The target was a winged helix-turn-helix domain-containing protein from Paraburkholderia atlantica.

Target sequence: MKIGDLEVVRASRVVLRSGVPVKLSNRAYDLLELLIDANGALVSTKTILTKVWPTTIVEENNIQVHIYALRRMLGQHKHLIQTSFGRGYRLALSVAPDLKNATTHRPGKRSRESNLMGIRTGISP

Starting sequence of the 74-residue minibinder: SNADYRNPAVYNRMMDILQQNDEFFRIGDDFLSGRTSEAELRRRVEALLRKNGITDEAMVRYYAGSLVQLVKSQ

Structure prediction before any mutation:
């Protein structure tokens, strides 16, 4: 499977850039695979914690460590990993991800931008 | 409100927004490649926070500390 300029080889649990393995922790890979399997749908922070840490109780900031690693790996394509604040993450997939058979793609389906912005006003009125 | 910047939800939102900033990744990569020291990493992260409108000194220190640790965890 291709994501940006990367190839994900699920059988060997490796990500390649131009045929060369990219260094990625097991947890970061598990998170990537979970986002891929959601097929562009939102994956909640609760689901991520449960699936990536099934036997360990960890804090939400552990997700951010691995999201940062995935965004570093994606480089210029880091925008493909999208945050839904307070809810979770998703991987934005291309309109033609199925290489074996064309999906029922429809032009005109778009997500709207979030308009709940407060970060620019966090300091000084 | 600004008084809520230590609230976990506000904190996580700030961390996620900064993790999408191209300059933050360049700052992090310079450190991880050995081109800059940890002290320089912190200085550049603090400058980035101020550039993005976060000028309260306590707030800058709080988020910069977290962002520096995020980069170092790689």
């Amino acid at each position: 499977m291709k994501i940006g300029d990367l190839e994900v080889v699920r059988a060997s649990r490796v990500v390649l850039r131009s045929g060369v393995p990219v260094k990625l922790s097991n947890r970061a890979y598990d998170l990537l695979e979970l986002l891929i399997d959601a097929n562009g749908a939102l994956v909640s922070t609760k689901t991520i914690l449960t699936k990536v840490w099934p036997t360990t109780i960890v804090e939400e900031n552990n997700i951010q460590v691995h999201i940062y690693a995935l965004r570093r790996m994606l480089g210029q394509h880091k925008h493909l990993i999208q945050t839904s604040f307070g809810r979770g993450y998703r991987l934005a997939l291309s309109v033609a991800p199925d290489l074996k058979n064309a999906t029922t793609h429809r032009p005109g389906k778009r997500s709207r931008e979030s308009n709940l912005m407060g970060i620019r006003t966090g300091i000084s009125p | 409100s600004n008084a809520d910047y230590r609230n976990p939800a506000v904190y996580n939102r700030m961390m996620d927004i900064l993790q999408q900033n191209d300059e933050f990744f360049r700052i992090g990569d310079d450190f991880l490649s050995g081109r800059t020291s940890e002290a320089e990493l912190r200085r550049r992260v603090e400058a980035l926070l101020r550039k993005n409108g976060i000028t309260d000194e306590a707030m800058v220190r709080y988020y910069a500390g977290s962002l520096v640790q995020l980069v170092k965890s790689q």

Nothing was measured in a laboratory; every structure and outcome was predicted by computation.

Adding M14I/Q19F/N52W to the starting binder was predicted to make binding much weaker. In binder helix 1, I14 kept the contact with target I119, while F19 lay against target Y68 but could not replace the glutamine's hydrogen bond to its backbone. W52, in helix 3, reached target E113 and L116, but binder Q20 and V71 lost contact with target R71 and Y68, respectively. The added hydrophobic surface apparently did not repay these losses, and the starting design was kept.

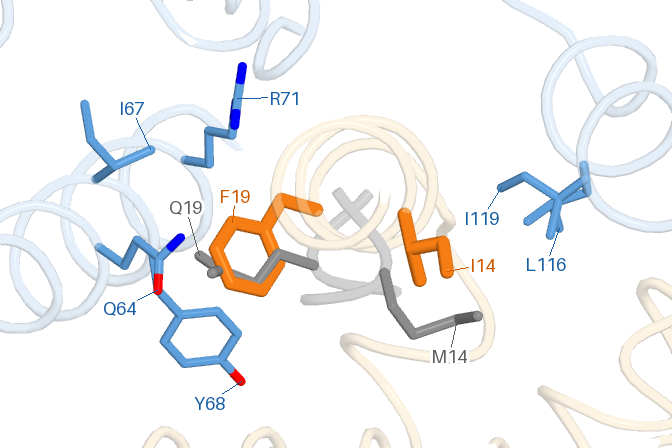
Q19F and M14I near target Y68 and I119, with old side chains in gray, new ones in orange and target residues in blue. Each close-up shows one of several predicted models, with close polar atoms joined by dashes; the text goes by what most predictions agree on, which may be fewer bonds.

The candidate carrying Y11I/Q20E/D22E outperformed the starting design in predicted binding. In helix 1, Y11 had grazed target Q64, whereas I11 made no lasting contact, and position 20 moved from target R71 to brush T83, F85 and R112. E22, in helix 2, preserved the salt bridge to target K78. The binder shifted, bringing its M15, Q19 and Y63 against target Q64, R71 and I119, respectively. This became the best design so far.

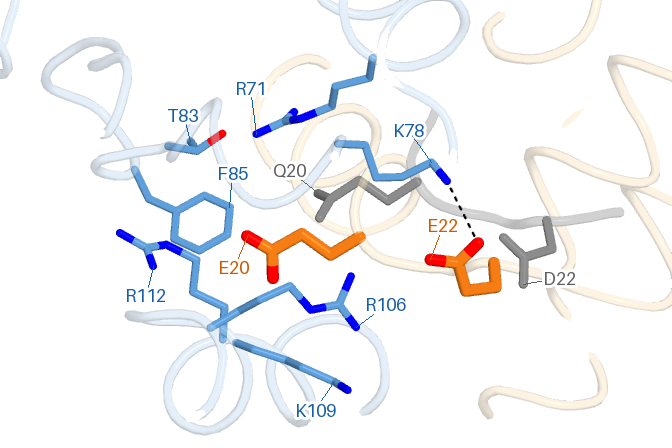
Q20E and D22E with target R71, K78, T83 and F85.

Binding was next computed for E20Q/E22D, and the result was approximate parity with the best design so far. Q20 touched the target only lightly, and the shorter D22 still paired with target K78. Binder D16 exchanged hydrogen bonds to target Q64 and Y89 for bonds to R71 and T83, and binder I17 left target F85. The candidate was not kept. Because it differed from the start only by Y11I, it pointed to that substitution as the source of the preceding gain, although no direct contact explained this.

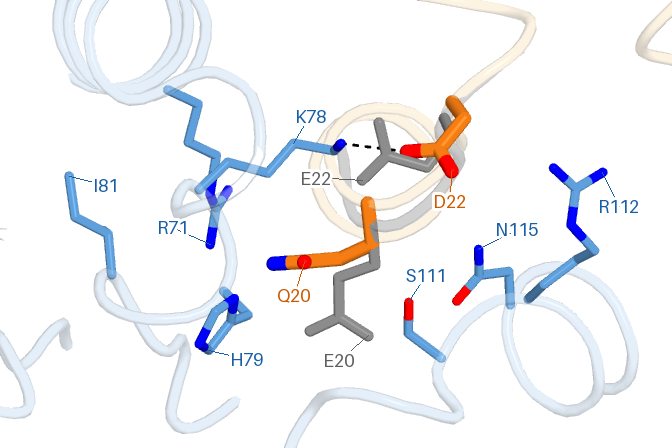
E20Q and E22D with target R71, K78, H79 and I81.

The D16H/Y63V candidate was predicted to be about as good a binder as the best design so far. In helix 1, H16 retained the hydrogen bond to target Q64 and the packing against T83, F85 and Y89, but not the hydrogen bond to Y89. The smaller V63, in helix 4, no longer reached target I119. As the binder shifted, its M14 and I17 lost hydrophobic contacts while its E20 gained a salt bridge to target R71, possibly in compensation. Neither substitution was retained.

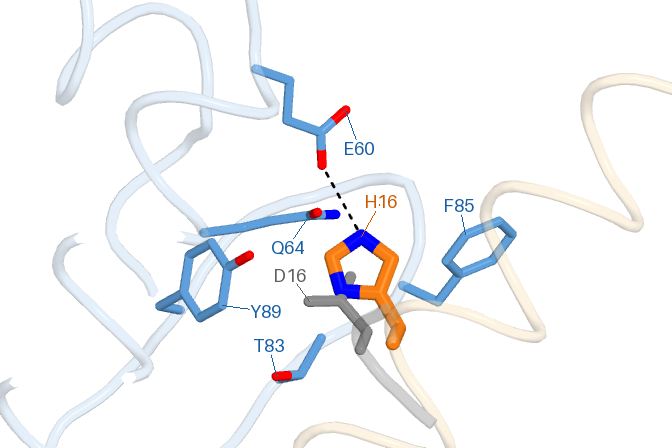
D16H with target Q64, T83, F85 and Y89.

With D16Q/E22D/L70I in place, the target was predicted to be engaged far less well than by the best design so far. The binder could not be placed reliably, leaving its new contacts unknown. Previously, D16 had hydrogen-bonded to target Q64 and Y89, E22 had paired with target K78, and L70, in helix 4, had rested against target Q64, V65 and Y68. This candidate alone could not separate the three effects, and it was discarded.

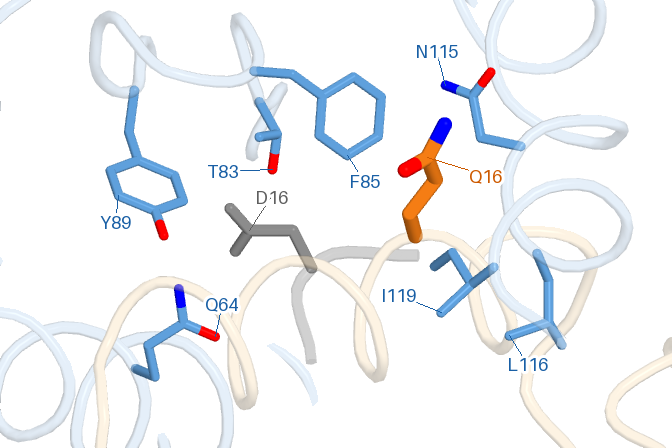
D16Q laid onto the earlier design's pose, beside target Q64, T83, F85 and Y89.

Adding only D16Q/E22D was predicted to tighten binding, giving a new best design so far. Q16 kept the packing against target T83 and F85 and the hydrogen bond to Y89, while D22 held the salt bridge to target K78. Target Q64 now bonded to binder N12 instead of position 16. Binder E20 gained a salt bridge to target R71 and a hydrogen bond to T83, although binder Q19 ceased to lie against R71. Removing the charge at 16 may have favored this role for the neighboring glutamate. The comparison with the preceding candidate also isolated L70I as highly damaging, perhaps because isoleucine branches close to the backbone and fits that surface poorly.

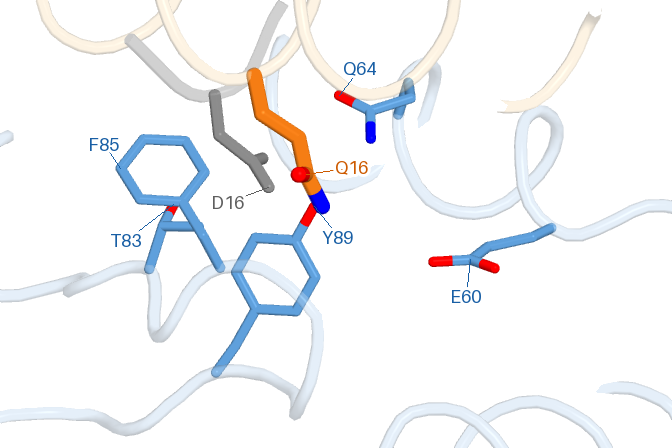
D16Q with target E60, Q64, T83, F85 and Y89.

The binder carrying Q19I/M59R/L70I fell far short of the best design so far in predicted binding, and was set aside. No dependable arrangement of the complex emerged. Binder Q19 had hydrogen-bonded to the side chain of target Q64 and the backbone of Q64 and Y68, which an isoleucine side chain cannot do. M59, in helix 4, had made no persistent contact. Since L70I could have accounted for the loss by itself, the other effects remained unresolved.

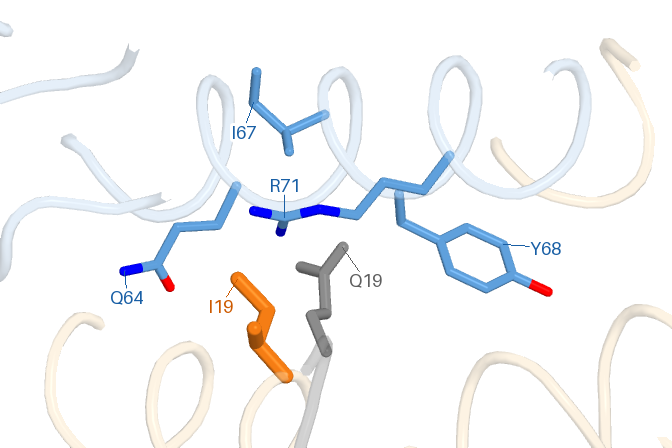
Q19I with target Q64, I67, Y68 and R71.

For I11Y/Q19I, the computed result was a large loss of binding relative to the best design so far. The binder's position became uncertain, and neither substitution was kept. I11 had no regular partner on the target, and tyrosine there had been compatible with a defined interface in the starting design. Restoring it may have cost something, but removing the Q19 amide that linked target Q64 and Y68 seemed the likelier main cause.

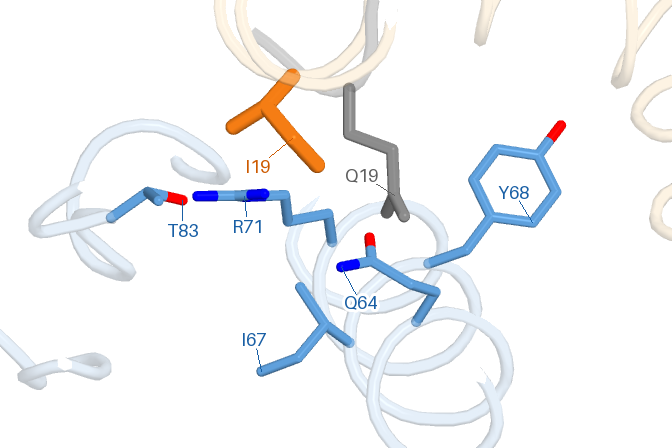
Q19I laid onto the earlier design's pose, beside target Q64, Y68 and T83.

The F25L/Q74M candidate was predicted to be a much worse binder than the best design so far. It gave no trustworthy placement and was dropped. F25, in helix 2, had contacted target Y68, R71, R72 and K78, whose ring and long side chains would suit a broad aromatic face. The C-terminal Q74 had hydrogen-bonded to the backbone of target V65 and touched Y68 and A69. Either leucine's smaller surface or methionine's lack of an amide could have been responsible.

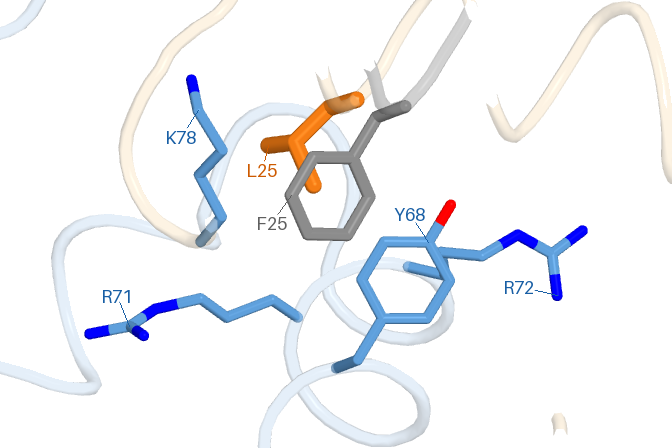
F25L with target Y68, R71, R72 and K78.

With N7K/I11Y/Q19I in place, modelled binding was far poorer than for the best design so far. N7 lay in a binder loop without sustained target contact, and no reliable complex was obtained to show what lysine did there. The extra positive charge thus failed to rescue I11Y/Q19I, consistent with a continued need for the hydrogen bonds of Q19. Nothing was carried forward.

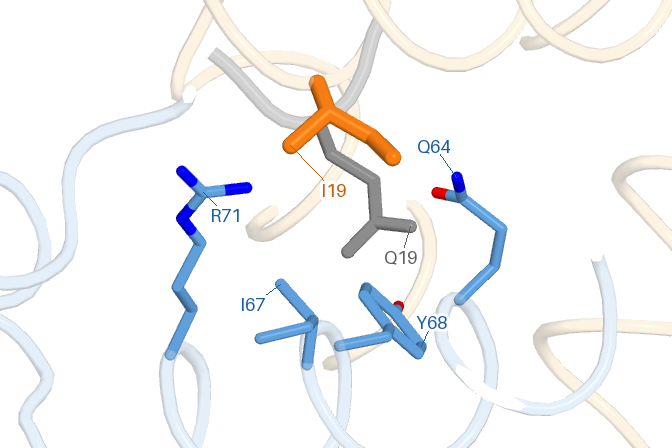
Q19I laid onto the earlier design's pose, beside target Q64, I67, Y68 and R71.

Adding N12R/D22N was expected to weaken binding relative to the best design so far. In helix 1, N12 had hydrogen-bonded to target E60 and Q64; R12 formed a salt bridge with E60 and a backbone hydrogen bond with Q64. The neutral N22 reduced the salt bridge with target K78 to a hydrogen bond. Binder Q19 and L70 also lost their contacts with target Q64. The new charge pair apparently did not offset these changes, and the candidate was not adopted.

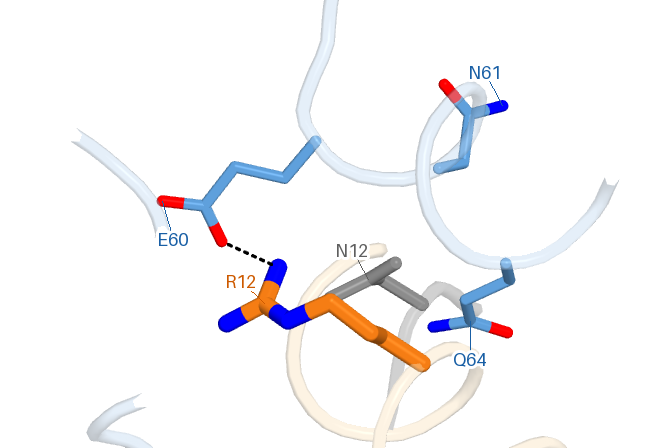
N12R with target E60, N61 and Q64.

The candidate carrying Q19I/E20Q/L70I greatly underperformed the best design so far in predicted binding. It could not be positioned with confidence and was rejected. Besides altering two residues that had met target Q64 and Y68, it removed the charge through which binder E20 paired with target R71. Any cost of E20Q was obscured by the accompanying substitutions.

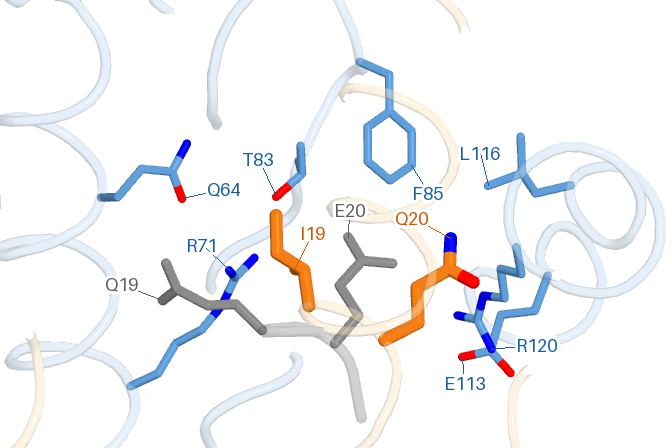
Q19I and E20Q laid onto the earlier design's pose, beside target Q64, R71 and T83.

Binding was computed for Q16D/F24M/M59Q, and the result was a loss relative to the best design so far. D16 formed hydrogen bonds to target Q64, T83 and Y89 and a salt bridge to R71, which binder Q19 also engaged. However, binder N12 lost its hydrogen bonds to target E60 and Q64. In helix 2, M24 only skimmed target Y68, where F24 had packed, and position 59 still lacked a consistent contact. Losses at 12 or 24 may have outweighed the richer bonding at 16, and the candidate was not kept.

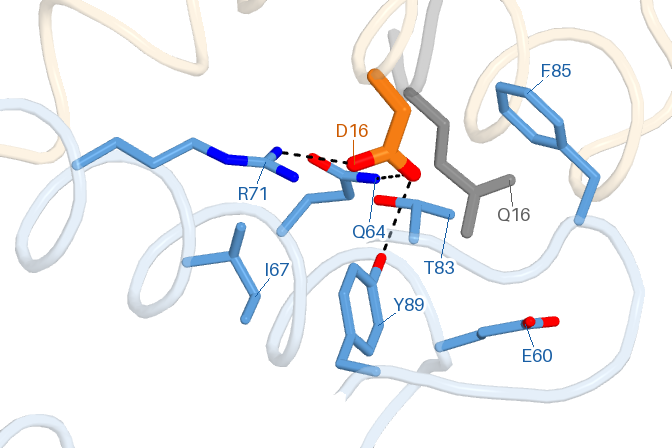
Q16D with target Q64, R71, T83, F85 and Y89.

The F25L/L32Y candidate was a far worse predicted binder than the best design so far. Its binding mode was unresolved, and it was discarded. Both original helix 2 residues had lain against target R72, with F25 also reaching Y68, R71 and K78. A second large loss involving F25L suggested that the aromatic ring mattered, although crowding by the larger Y32 could not be excluded.

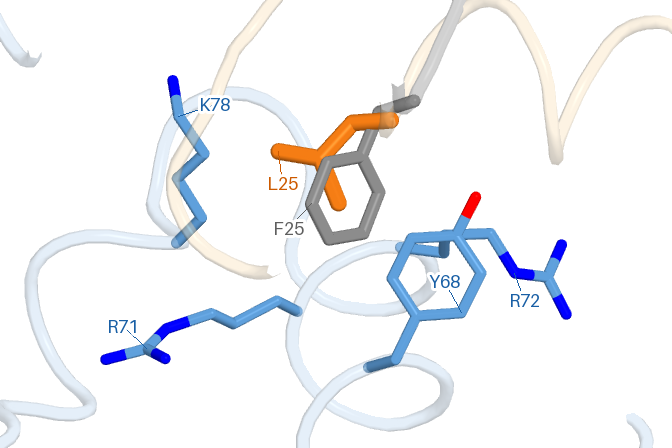
F25L beside target Y68, R71, R72 and K78.

With Y5G/E20Q/G28F in place, the target was predicted to be held much more weakly than by the best design so far. No credible placement was found, and the substitutions were dropped. Binder Y5, in a loop, had no stable contact, whereas G28, in helix 2, lay just within reach of target Y68, where a phenyl ring might have clashed. Glutamine at 20 had been tolerated earlier, but that was before E20 acquired its bonds to target R71 and T83, so it could also have contributed.

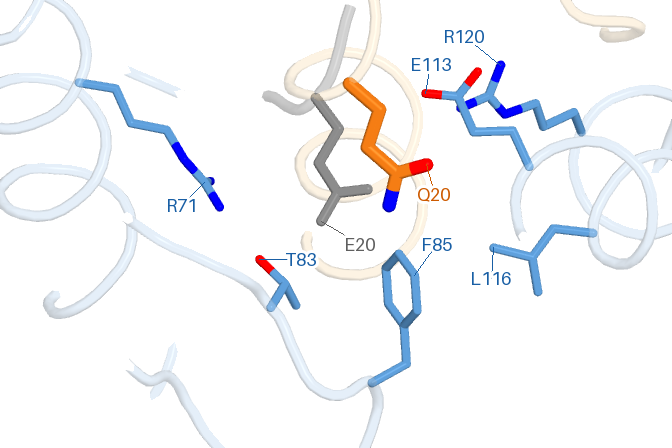
E20Q laid onto the earlier design's pose, beside target R71, T83 and F85.

Adding Q19N/E20N/F24L was predicted to make binding far weaker than that of the best design so far. The complex was too uncertain to assign contacts, and the candidate was set aside. All three side chains had become smaller: N19 may have fallen short of target Q64 and Y68, N20 lacked the charge to pair with target R71, and L24 offered no ring to target Y68. Their individual costs could not be separated.

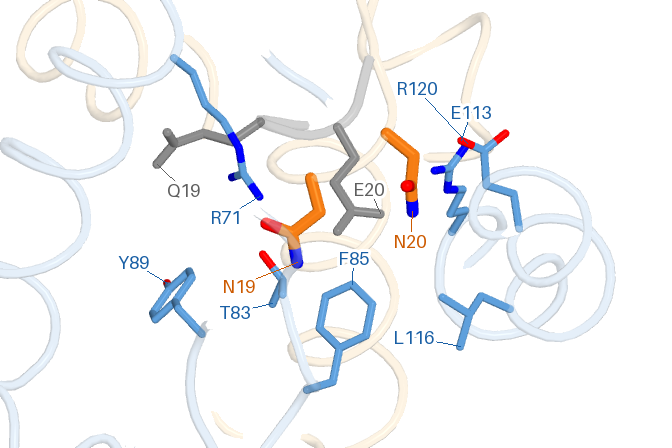
Q19N and E20N laid onto the earlier design's pose, beside target R71, T83, F85 and Y89.

The binder carrying Q19I/L70I fell well below the best design so far in predicted binding, a large loss that left it without a reliable position. Both original residues had contacted target Q64 and Y68, from binder helices 1 and 4. Making position 19 hydrophobic removed its side-chain hydrogen bonding and did not repair the damage already traced to L70I. Neither substitution was retained.

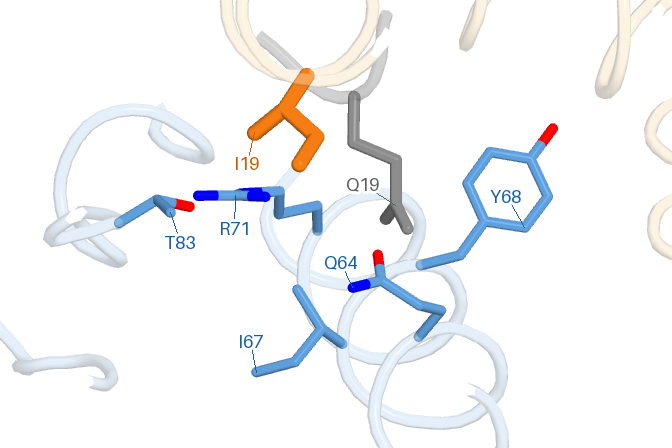
Q19I laid onto the earlier design's pose, beside target Q64, Y68, R71 and T83.

The best design overall came from the D16Q/E22D candidate and was predicted to bind far better than the start. Because position 22 had returned to aspartate, its net substitutions were Y11I/D16Q/Q20E, and its interface was modelled with confidence.

Final sequence: SNADYRNPAVINRMMQILQENDEFFRIGDDFLSGRTSEAELRRRVEALLRKNGITDEAMVRYYAGSLVQLVKSQ

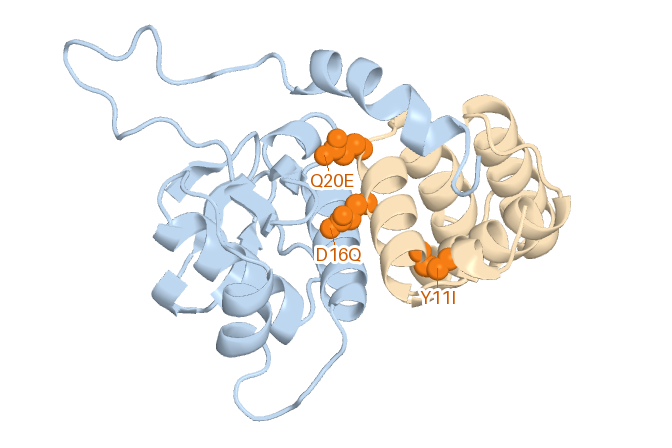
The final complex, with the target in pale blue, the binder in pale orange and side chains that differ from the start as orange spheres.

The predictions favored a binder that surrounded target Y68 with aromatic rings at 24 and 25, leucine at 70 and valine at 71, while glutamines at 19 and 74 hydrogen-bonded to the backbone of the same target helix. Around this core, they favored acidic residues at binder positions 20, 22 and 29, facing target R71, K78 and R72, respectively; either acid served at 22, and 29 was never varied. Neutral amides accompanied the best predicted binding at position 12, beside target E60 and Q64, and at 16, beside target T83, F85 and Y89. Isoleucine appeared preferable to tyrosine at 11, despite making no lasting contact.

The clearest substitution to avoid was L70I. The predictions also disfavored candidates that replaced Q19, removed the ring at 24 or 25, neutralized 22 or added bulk at 28, although these changes were only examined in combination with others.